A minibinder against the CRISPR-associated protein Cas5

The binder covered a largely nonpolar surface of Cas5 from Methanomicrobiales, where several strands and their adjoining loops present aliphatic side chains, prolines and tyrosines, with acidic residues nearby.

The target sequence, which may be a single domain of the protein: MNLLIISRPGVRIYHELRKSETAWYALRFYDPLETPIGIYISIGSLSAALSLASDLKYFIRKYGIDHFFEVKPGLFCTSAVAKSKYLTRDNASGKWPWKIYVQIDSNATINRYSTLPENGIIVVDGKTQGDYLIPVYCTEEEYVVFQYVF

The starting design, an 87-residue minibinder: SHDRIPAIVAVRDSQGELNVYIAPLPKKEVRKVKDDDKKLKDKVKELVVDELKDPLKDKLAKGIKLDLVVSFVLDGEVVTVTIKLPN

Predicted complex (target, then binder):
Amino acid sequence: MNLLIISRPGVRIYHELRKSETAWYALRFYDPLETPIGIYISIGSLSAALSLASDLKYFIRKYGIDHFFEVKPGLFCTSAVAKSKYLTRDNASGKWPWKIYVQIDSNATINRYSTLPENGIIVVDGKTQGDYLIPVYCTEEEYVVFQYVF
Amino acid sequence: SHDRIPAIVAVRDSQGELNVYIAPLPKKEVRKVKDDDKKLKDKVKELVVDELKDPLKDKLAKGIKLDLVVSFVLDGEVVTVTIKLPN
């Protein structure tokens, strides 16, 4: 179980958490790692991951764009889906239909797509390192709210 | 952690599916070759393939071709490496 917190542009959320005695104390039992798009935290259980996201809520709002839970390697979802605990079962059987593609561009705009473009969106050479595309499983309600952006 | 570099690995397969993984790479191994672009690409490929062998094994066993884009922070700068599997 891992927590991924996406930084705002020009923000190193790892650094901001490191500067805060309160935030860093909340992280004292974990091994937080800085990625190109934010902070990645290894956590032993779902309940601990949800509790940590709640404890860091102020910092996620101030320095972050969003946060996602990795319930298995490469399987990212929203907190609502993580709480359901059905994703890993239903995804393995092909039954979890609601997935969005979260794009993080160089302007810190998060765009959400309901379908993957035919050619895909990839991070290419260092000149586009601000553009990342992450598949994220969500609820039906979340899926309906998010729209394809022209 | 000062002993691992978390790399974002975007994996596209020949069927058009996208999967994204976080691959923790041994920092010392990456730093040994950081100043040689060829050696850096080769080392990153070796470490990423080793780290992702389990999640990718079924696709590779089926002969599915994979394009990997690997991104990580090294000395304050984002580094990007592309990998094709199988070679």

All structures and effects on binding described here came from computation and would have to be checked by experiment.

In the starting model, the binder's first strand lay against target L33, T35, P36, I37 and Y132. Its second strand reached target Y40, P73, G74, L116, L133 and P135, while its third met target P36, I122, V123 and Y132. Its N-terminus was hydrogen-bonded to target D31 and P32. Each variant was made by changing the running best binder and was compared with it.

1. Y21->N was predicted to destabilize the complex severely. In the binder's second strand, Y21 had rested against the target loop at P73 and G74; with asparagine there, the binder could not be placed reliably. A broad aromatic ring suits a proline and the exposed backbone of a glycine, and a short polar amide probably could not cover them. The starting design remained the running best.

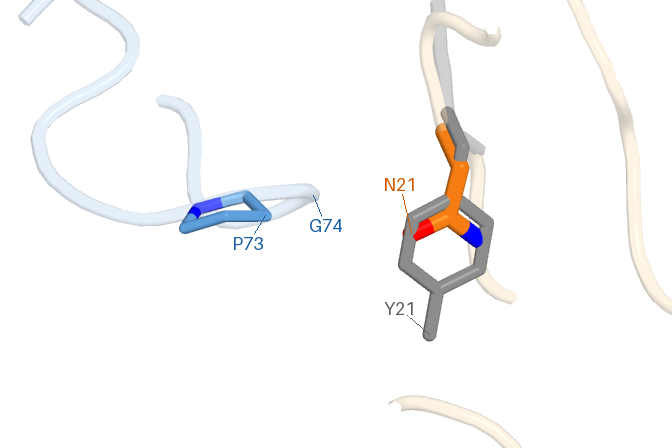
Y21->N beside target P73 and G74, with the old side chain in gray, the new one in orange and target residues in blue. In every panel, a dashed line is a polar contact in that particular model; the description keeps to bonds found in a majority of the models.

2. R12->K + L18->A + V20->T was predicted to bind worse. In the first strand, K12 gave up the arginine's contact with target I122. In the second, A18 kept target L116 but no longer reached L133 or P135, and T20 traded target P135 for I134 and a hydrogen bond to the L133 backbone. Binder P55 gained target P73, while binder S71 lost target Y132. Reduced nonpolar coverage may have outweighed the new hydrogen bond, although no change was isolated. None was kept.

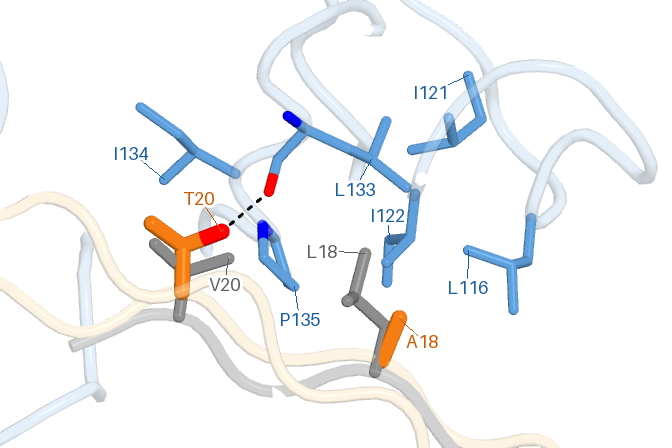
V20->T and L18->A near target L116, L133, I134 and P135.

3. S1->I + R12->W + L18->I was computed to be strongly unfavorable. At the binder's N-terminus, I1 lay against target D31 without the earlier backbone hydrogen bonds to D31 and P32. Binder position 12 switched from target I122 to L116, position 18 left target L116, L133 and P135 for Y101, and binder V69 lost target V123. These shifts suggest that the binder sat differently, so that extra hydrophobic bulk did not mean a closer fit. The variant was dropped.

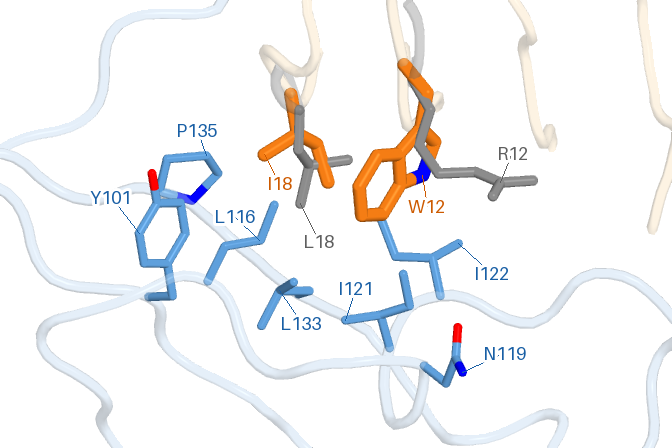
L18->I and R12->W among target Y101, L116, I122, L133 and P135.

4. L18->I + Y21->H + I22->V was predicted to impair binding greatly and was set aside. These second-strand residues had covered the target's L116, L133 and P135 patch, its P73 and G74 loop, and its Y40, respectively. The variant gave no dependable bound arrangement, so its new contacts are unknown. Altered branching, a smaller ring and a shorter side chain may together have loosened the strand's fit, modest as each change looks.

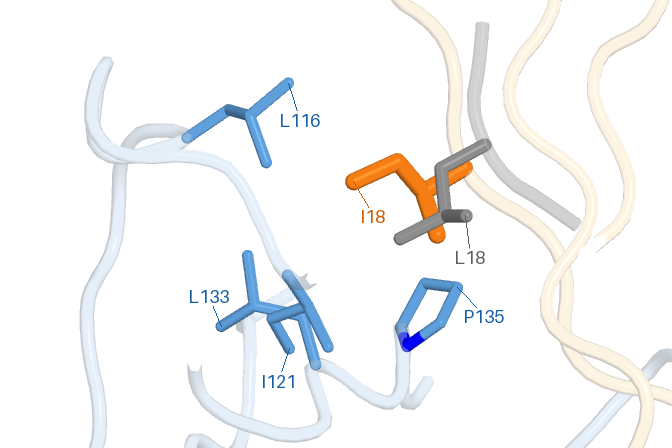
L18->I with target L116, I121, L133 and P135.

5. A10->Q was predicted to stabilize the complex. The alanine, in the binder's first strand, had made no persistent contact. Glutamine reached target Y132 and hydrogen-bonded to the backbone of target L133, and binder V73 added contacts with target E34 and T35. Glutamine plausibly suits this site because its methylene groups can lie along a ring while its amide pairs with an available backbone group. This variant became the running best.

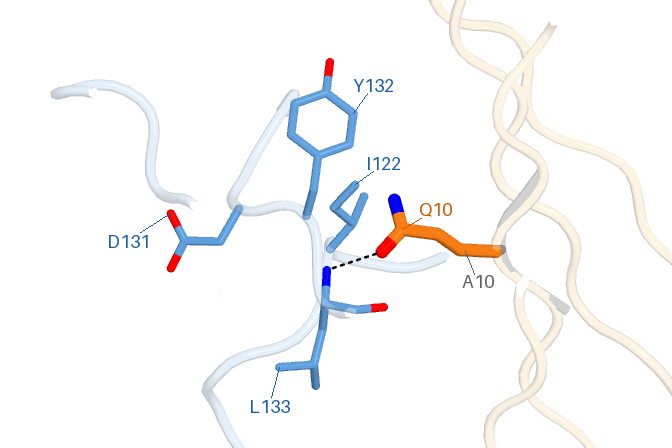
A10->Q near target I122, D131, Y132 and L133.

6. V78->I left predicted binding about the same. Both side chains, on the binder's fourth strand, rested against target P36. The extra carbon found no new partner, and valine was retained.

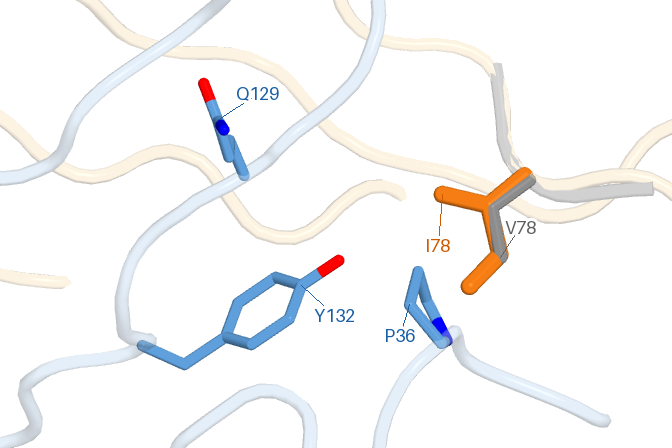
V78->I beside target P36, Q129 and Y132.

7. T82->Y was computed to be essentially neutral. The fourth-strand threonine had no lasting contact, whereas tyrosine reached target V123 and T128; meanwhile binder V73 lost target E34. The added loop contacts may have been too exposed to matter, or been offset by that loss. The change was not adopted.

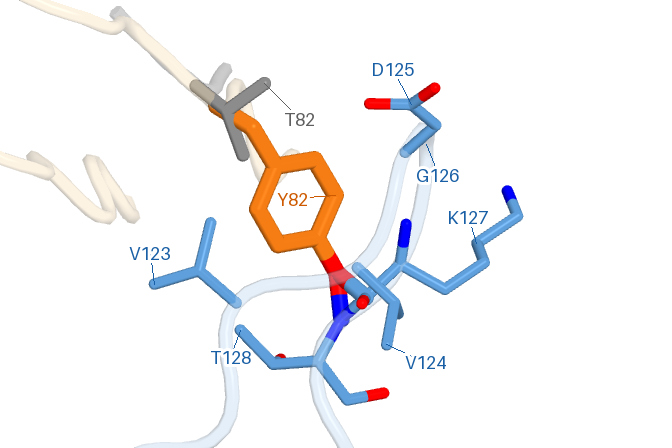
T82->Y along the target segment from V123 to T128.

8. I8->K + V20->S + F72->Q was predicted to bind far worse. Binder I8 had nestled among target T35, P36, I37 and Y132, binder V20 had covered target I134 and P135, and third-strand F72 had only grazed target P36. No trustworthy placement emerged for the variant. A charge and a hydroxyl facing nonpolar patches were probably costly, and losing the phenylalanine could also have disturbed the binder's own fold. These effects were not separated, and all three changes were discarded.

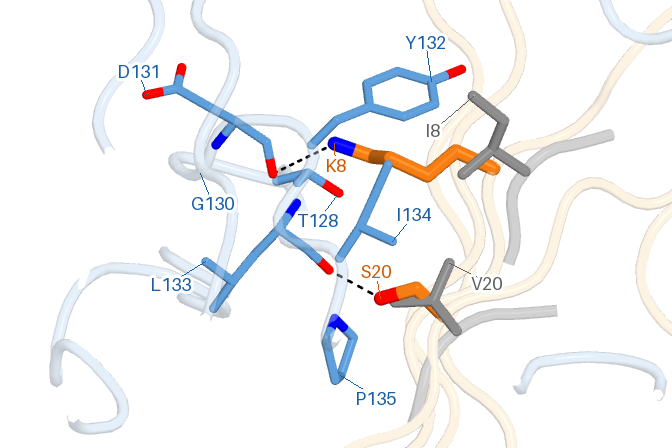
I8->K and V20->S near target Y132, L133, I134 and P135.

9. I22->A + F72->Y + T80->F was predicted to destabilize the complex substantially. Binder A22 still met target Y40, and Y72 remained marginal to target P36. On the fourth strand, F80 reached target V123, Q129, G130 and Y132, where threonine had made no stable contact. However, binder I8 lost target P36 and I37, and binder V73 lost target E34. The new ring may have wedged the binder away from that loop, though the other changes could have contributed. The running best stood.

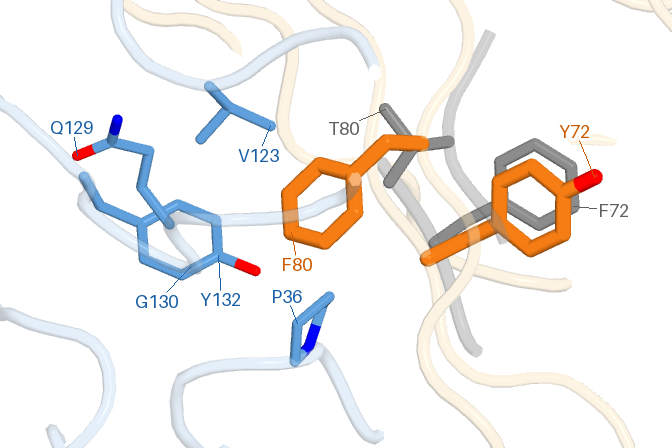
T80->F and F72->Y with target P36, V123, Q129, G130 and Y132.

10. S1->H made no appreciable difference to predicted binding. The backbone hydrogen bond from binder S1 to target D31 gave way to a glancing histidine contact, suggesting that this bond at the chain's end was worth little by itself. Serine stayed.

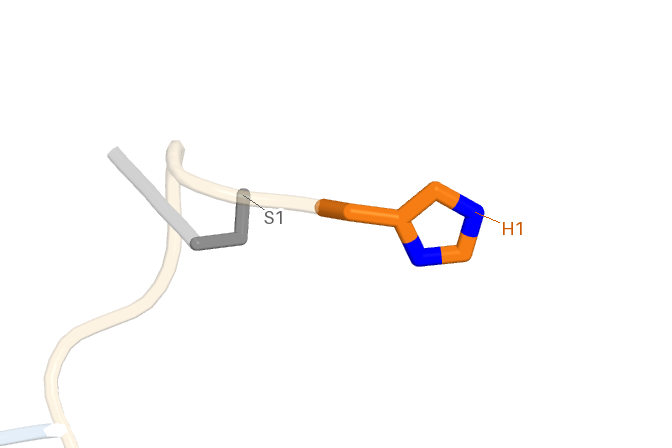
S1->H, with the old binder laid onto the new pose and no target residue near enough to be drawn.

11. D67->H was computed to be neither favorable nor unfavorable. Neither residue at this third-strand position held a contact with the target, which probably explains why removing the charge mattered so little. It was not carried forward.

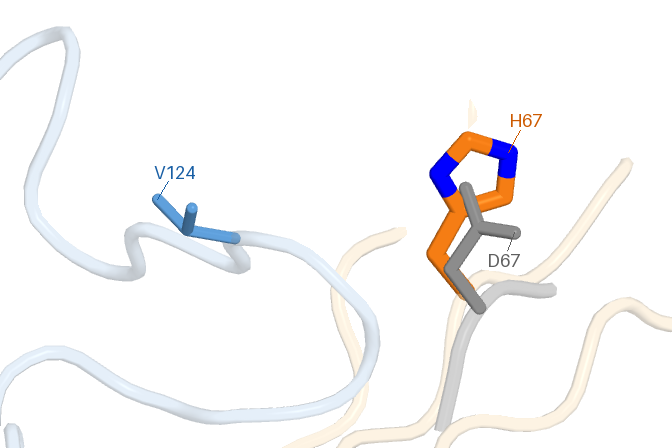
D67->H with target V124.

12. S1->A + S71->A + V73->Q was predicted to impair binding. Binder A1 preserved the backbone hydrogen bond to target D31. In the third strand, A71 only brushed target P36 and Y132, whereas serine had sat against Y132, and Q73 kept target P36 but lost E34 and T35. Binder V78 also parted from target P36. Looser packing around that proline is a plausible cause, but it cannot be assigned to one change. The variant was rejected.

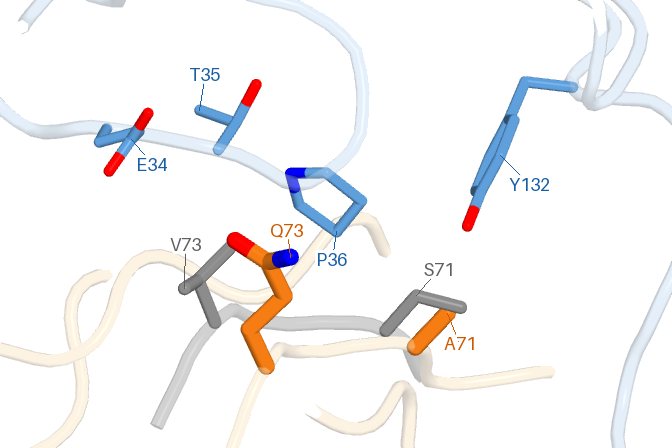
V73->Q and S71->A facing target E34, T35, P36 and Y132.

13. P6->A + I8->F + F72->M was predicted to improve binding. In the first strand, A6 kept target L33 and F8 kept target P36, I37 and Y132, although both positions lost target T35. Binder M72, like the phenylalanine before it, only skimmed target P36. The backbone of binder S1 gained hydrogen bonds to target Y14 and the P32 backbone, and binder R4 formed a salt bridge with target D31. An aromatic ring may fit well between proline and tyrosine, and removing the binder's proline may have let its N-terminus settle closer, but neither idea was tested alone. All three changes joined Q10 in the running best.

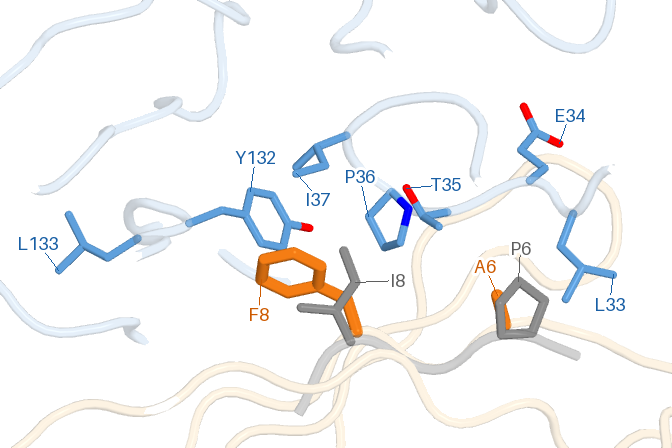
I8->F and P6->A near target L33, T35, P36, I37 and Y132.

14. R12->Y was predicted to bind about equally well. By now the arginine made only faint contact with target L116, P117, G120 and L133. Tyrosine hydrogen-bonded to the target G120 backbone and lay against target I121, but binder Q10 lost both I121 and its bond to the target L133 backbone, and binder I22 lost target T35. Gains and losses apparently balanced, and arginine was retained.

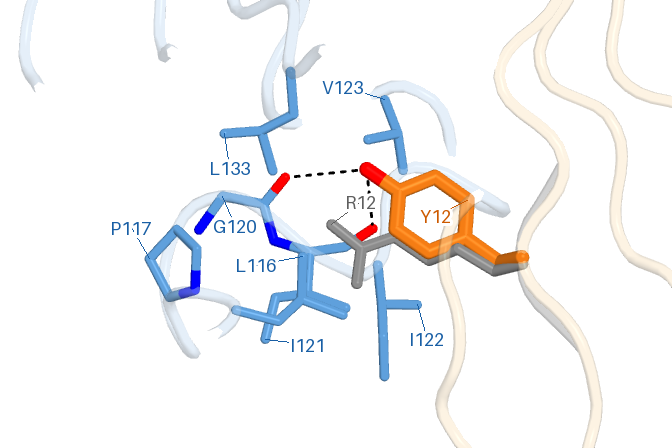
R12->Y among target L116, P117, G120, I121 and L133.

15. I22->V had little effect on the computed stability of the complex. Valine kept target Y40 while losing target T35, and binder D3 came close to the like-charged target D31. The smaller branched side chain seemed sufficient here, but it offered no advantage and was not kept.

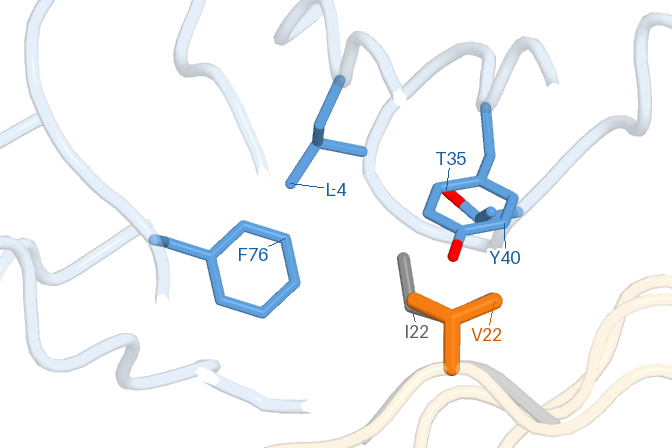
I22->V beside target L4, T35, Y40 and F76.

16. R12->K + P24->K + V69->I was computed to be roughly neutral. Binder K12 lost the arginine's faint contacts. Second-strand K24 kept target L33, added target Y40 and hydrogen-bonded to target S42, while third-strand I69 reached target V123 as well as I121. Binder T80 gained target K127, binder R4 exchanged its salt bridge to target D31 for contact with L33, and binder I22 lost target T35. The new contacts may simply have compensated for those lost, and the running best was unchanged.

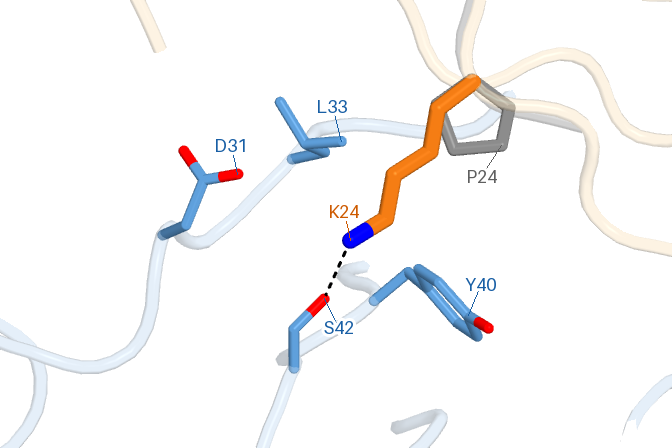
P24->K near target D31, L33, Y40 and S42.

17. T82->K was predicted neither to improve nor to impair binding. In the running best, binder T82 now lay against target V123, which lysine scarcely reached. As with the earlier tyrosine, the result suggested a tolerant position at the rim of the interface. Threonine remained.

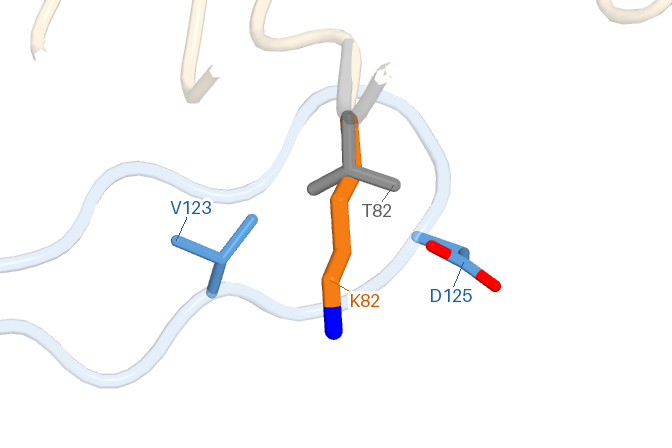
T82->K with target V123 and D125.

The best design overall was variant 13, which carried P6->A + I8->F + A10->Q + F72->M and was predicted to bind far better than the starting design.

Its sequence: SHDRIAAFVQVRDSQGELNVYIAPLPKKEVRKVKDDDKKLKDKVKELVVDELKDPLKDKLAKGIKLDLVVSMVLDGEVVTVTIKLPN

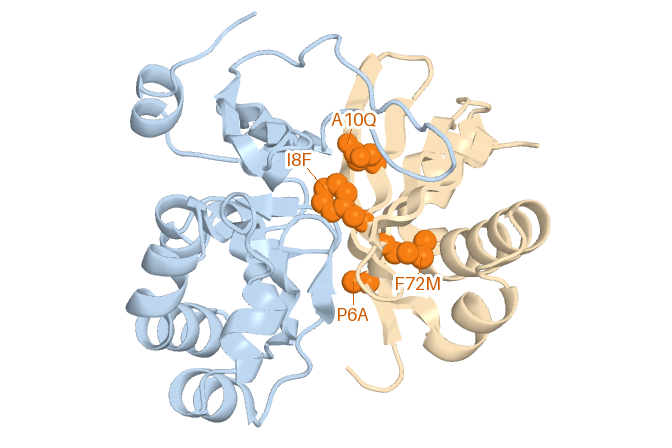
The whole final complex, with the target in pale blue, the binder in pale orange and the side chains that differ from the start as orange spheres.

On this target, the predictions favored a closely fitted nonpolar face of strands, supported by hydrogen bonds to the target backbone. Binder position 8 called for a large hydrophobic residue against target P36, I37 and Y132, with phenylalanine favored in combination with A6 and M72. At position 10, glutamine reaching the target L133 backbone was the only change predicted to help on its own. Along the second strand, the favored pattern was leucine at 18 over target L116, L133 and P135, valine at 20 over target I134 and P135, tyrosine at 21 over target P73 and G74, and isoleucine or valine at 22 against target Y40. Binder S71, V73 and V78 completed the packing around target P36, and the N-terminus and R4 supplied polar contacts around target D31.

The clearest thing to avoid was trading the ring of binder Y21 for a small polar side chain. The predictions also disfavored combinations that made positions 8, 20 or 73 polar, shortened or rebranched L18, or paired a bulky residue at 80 with a trimmed one at 22. Single changes at binder positions 1, 12, 67, 78 and 82 were tolerated without predicted benefit, and added contacts at the rim did not help when established ones were lost alongside them.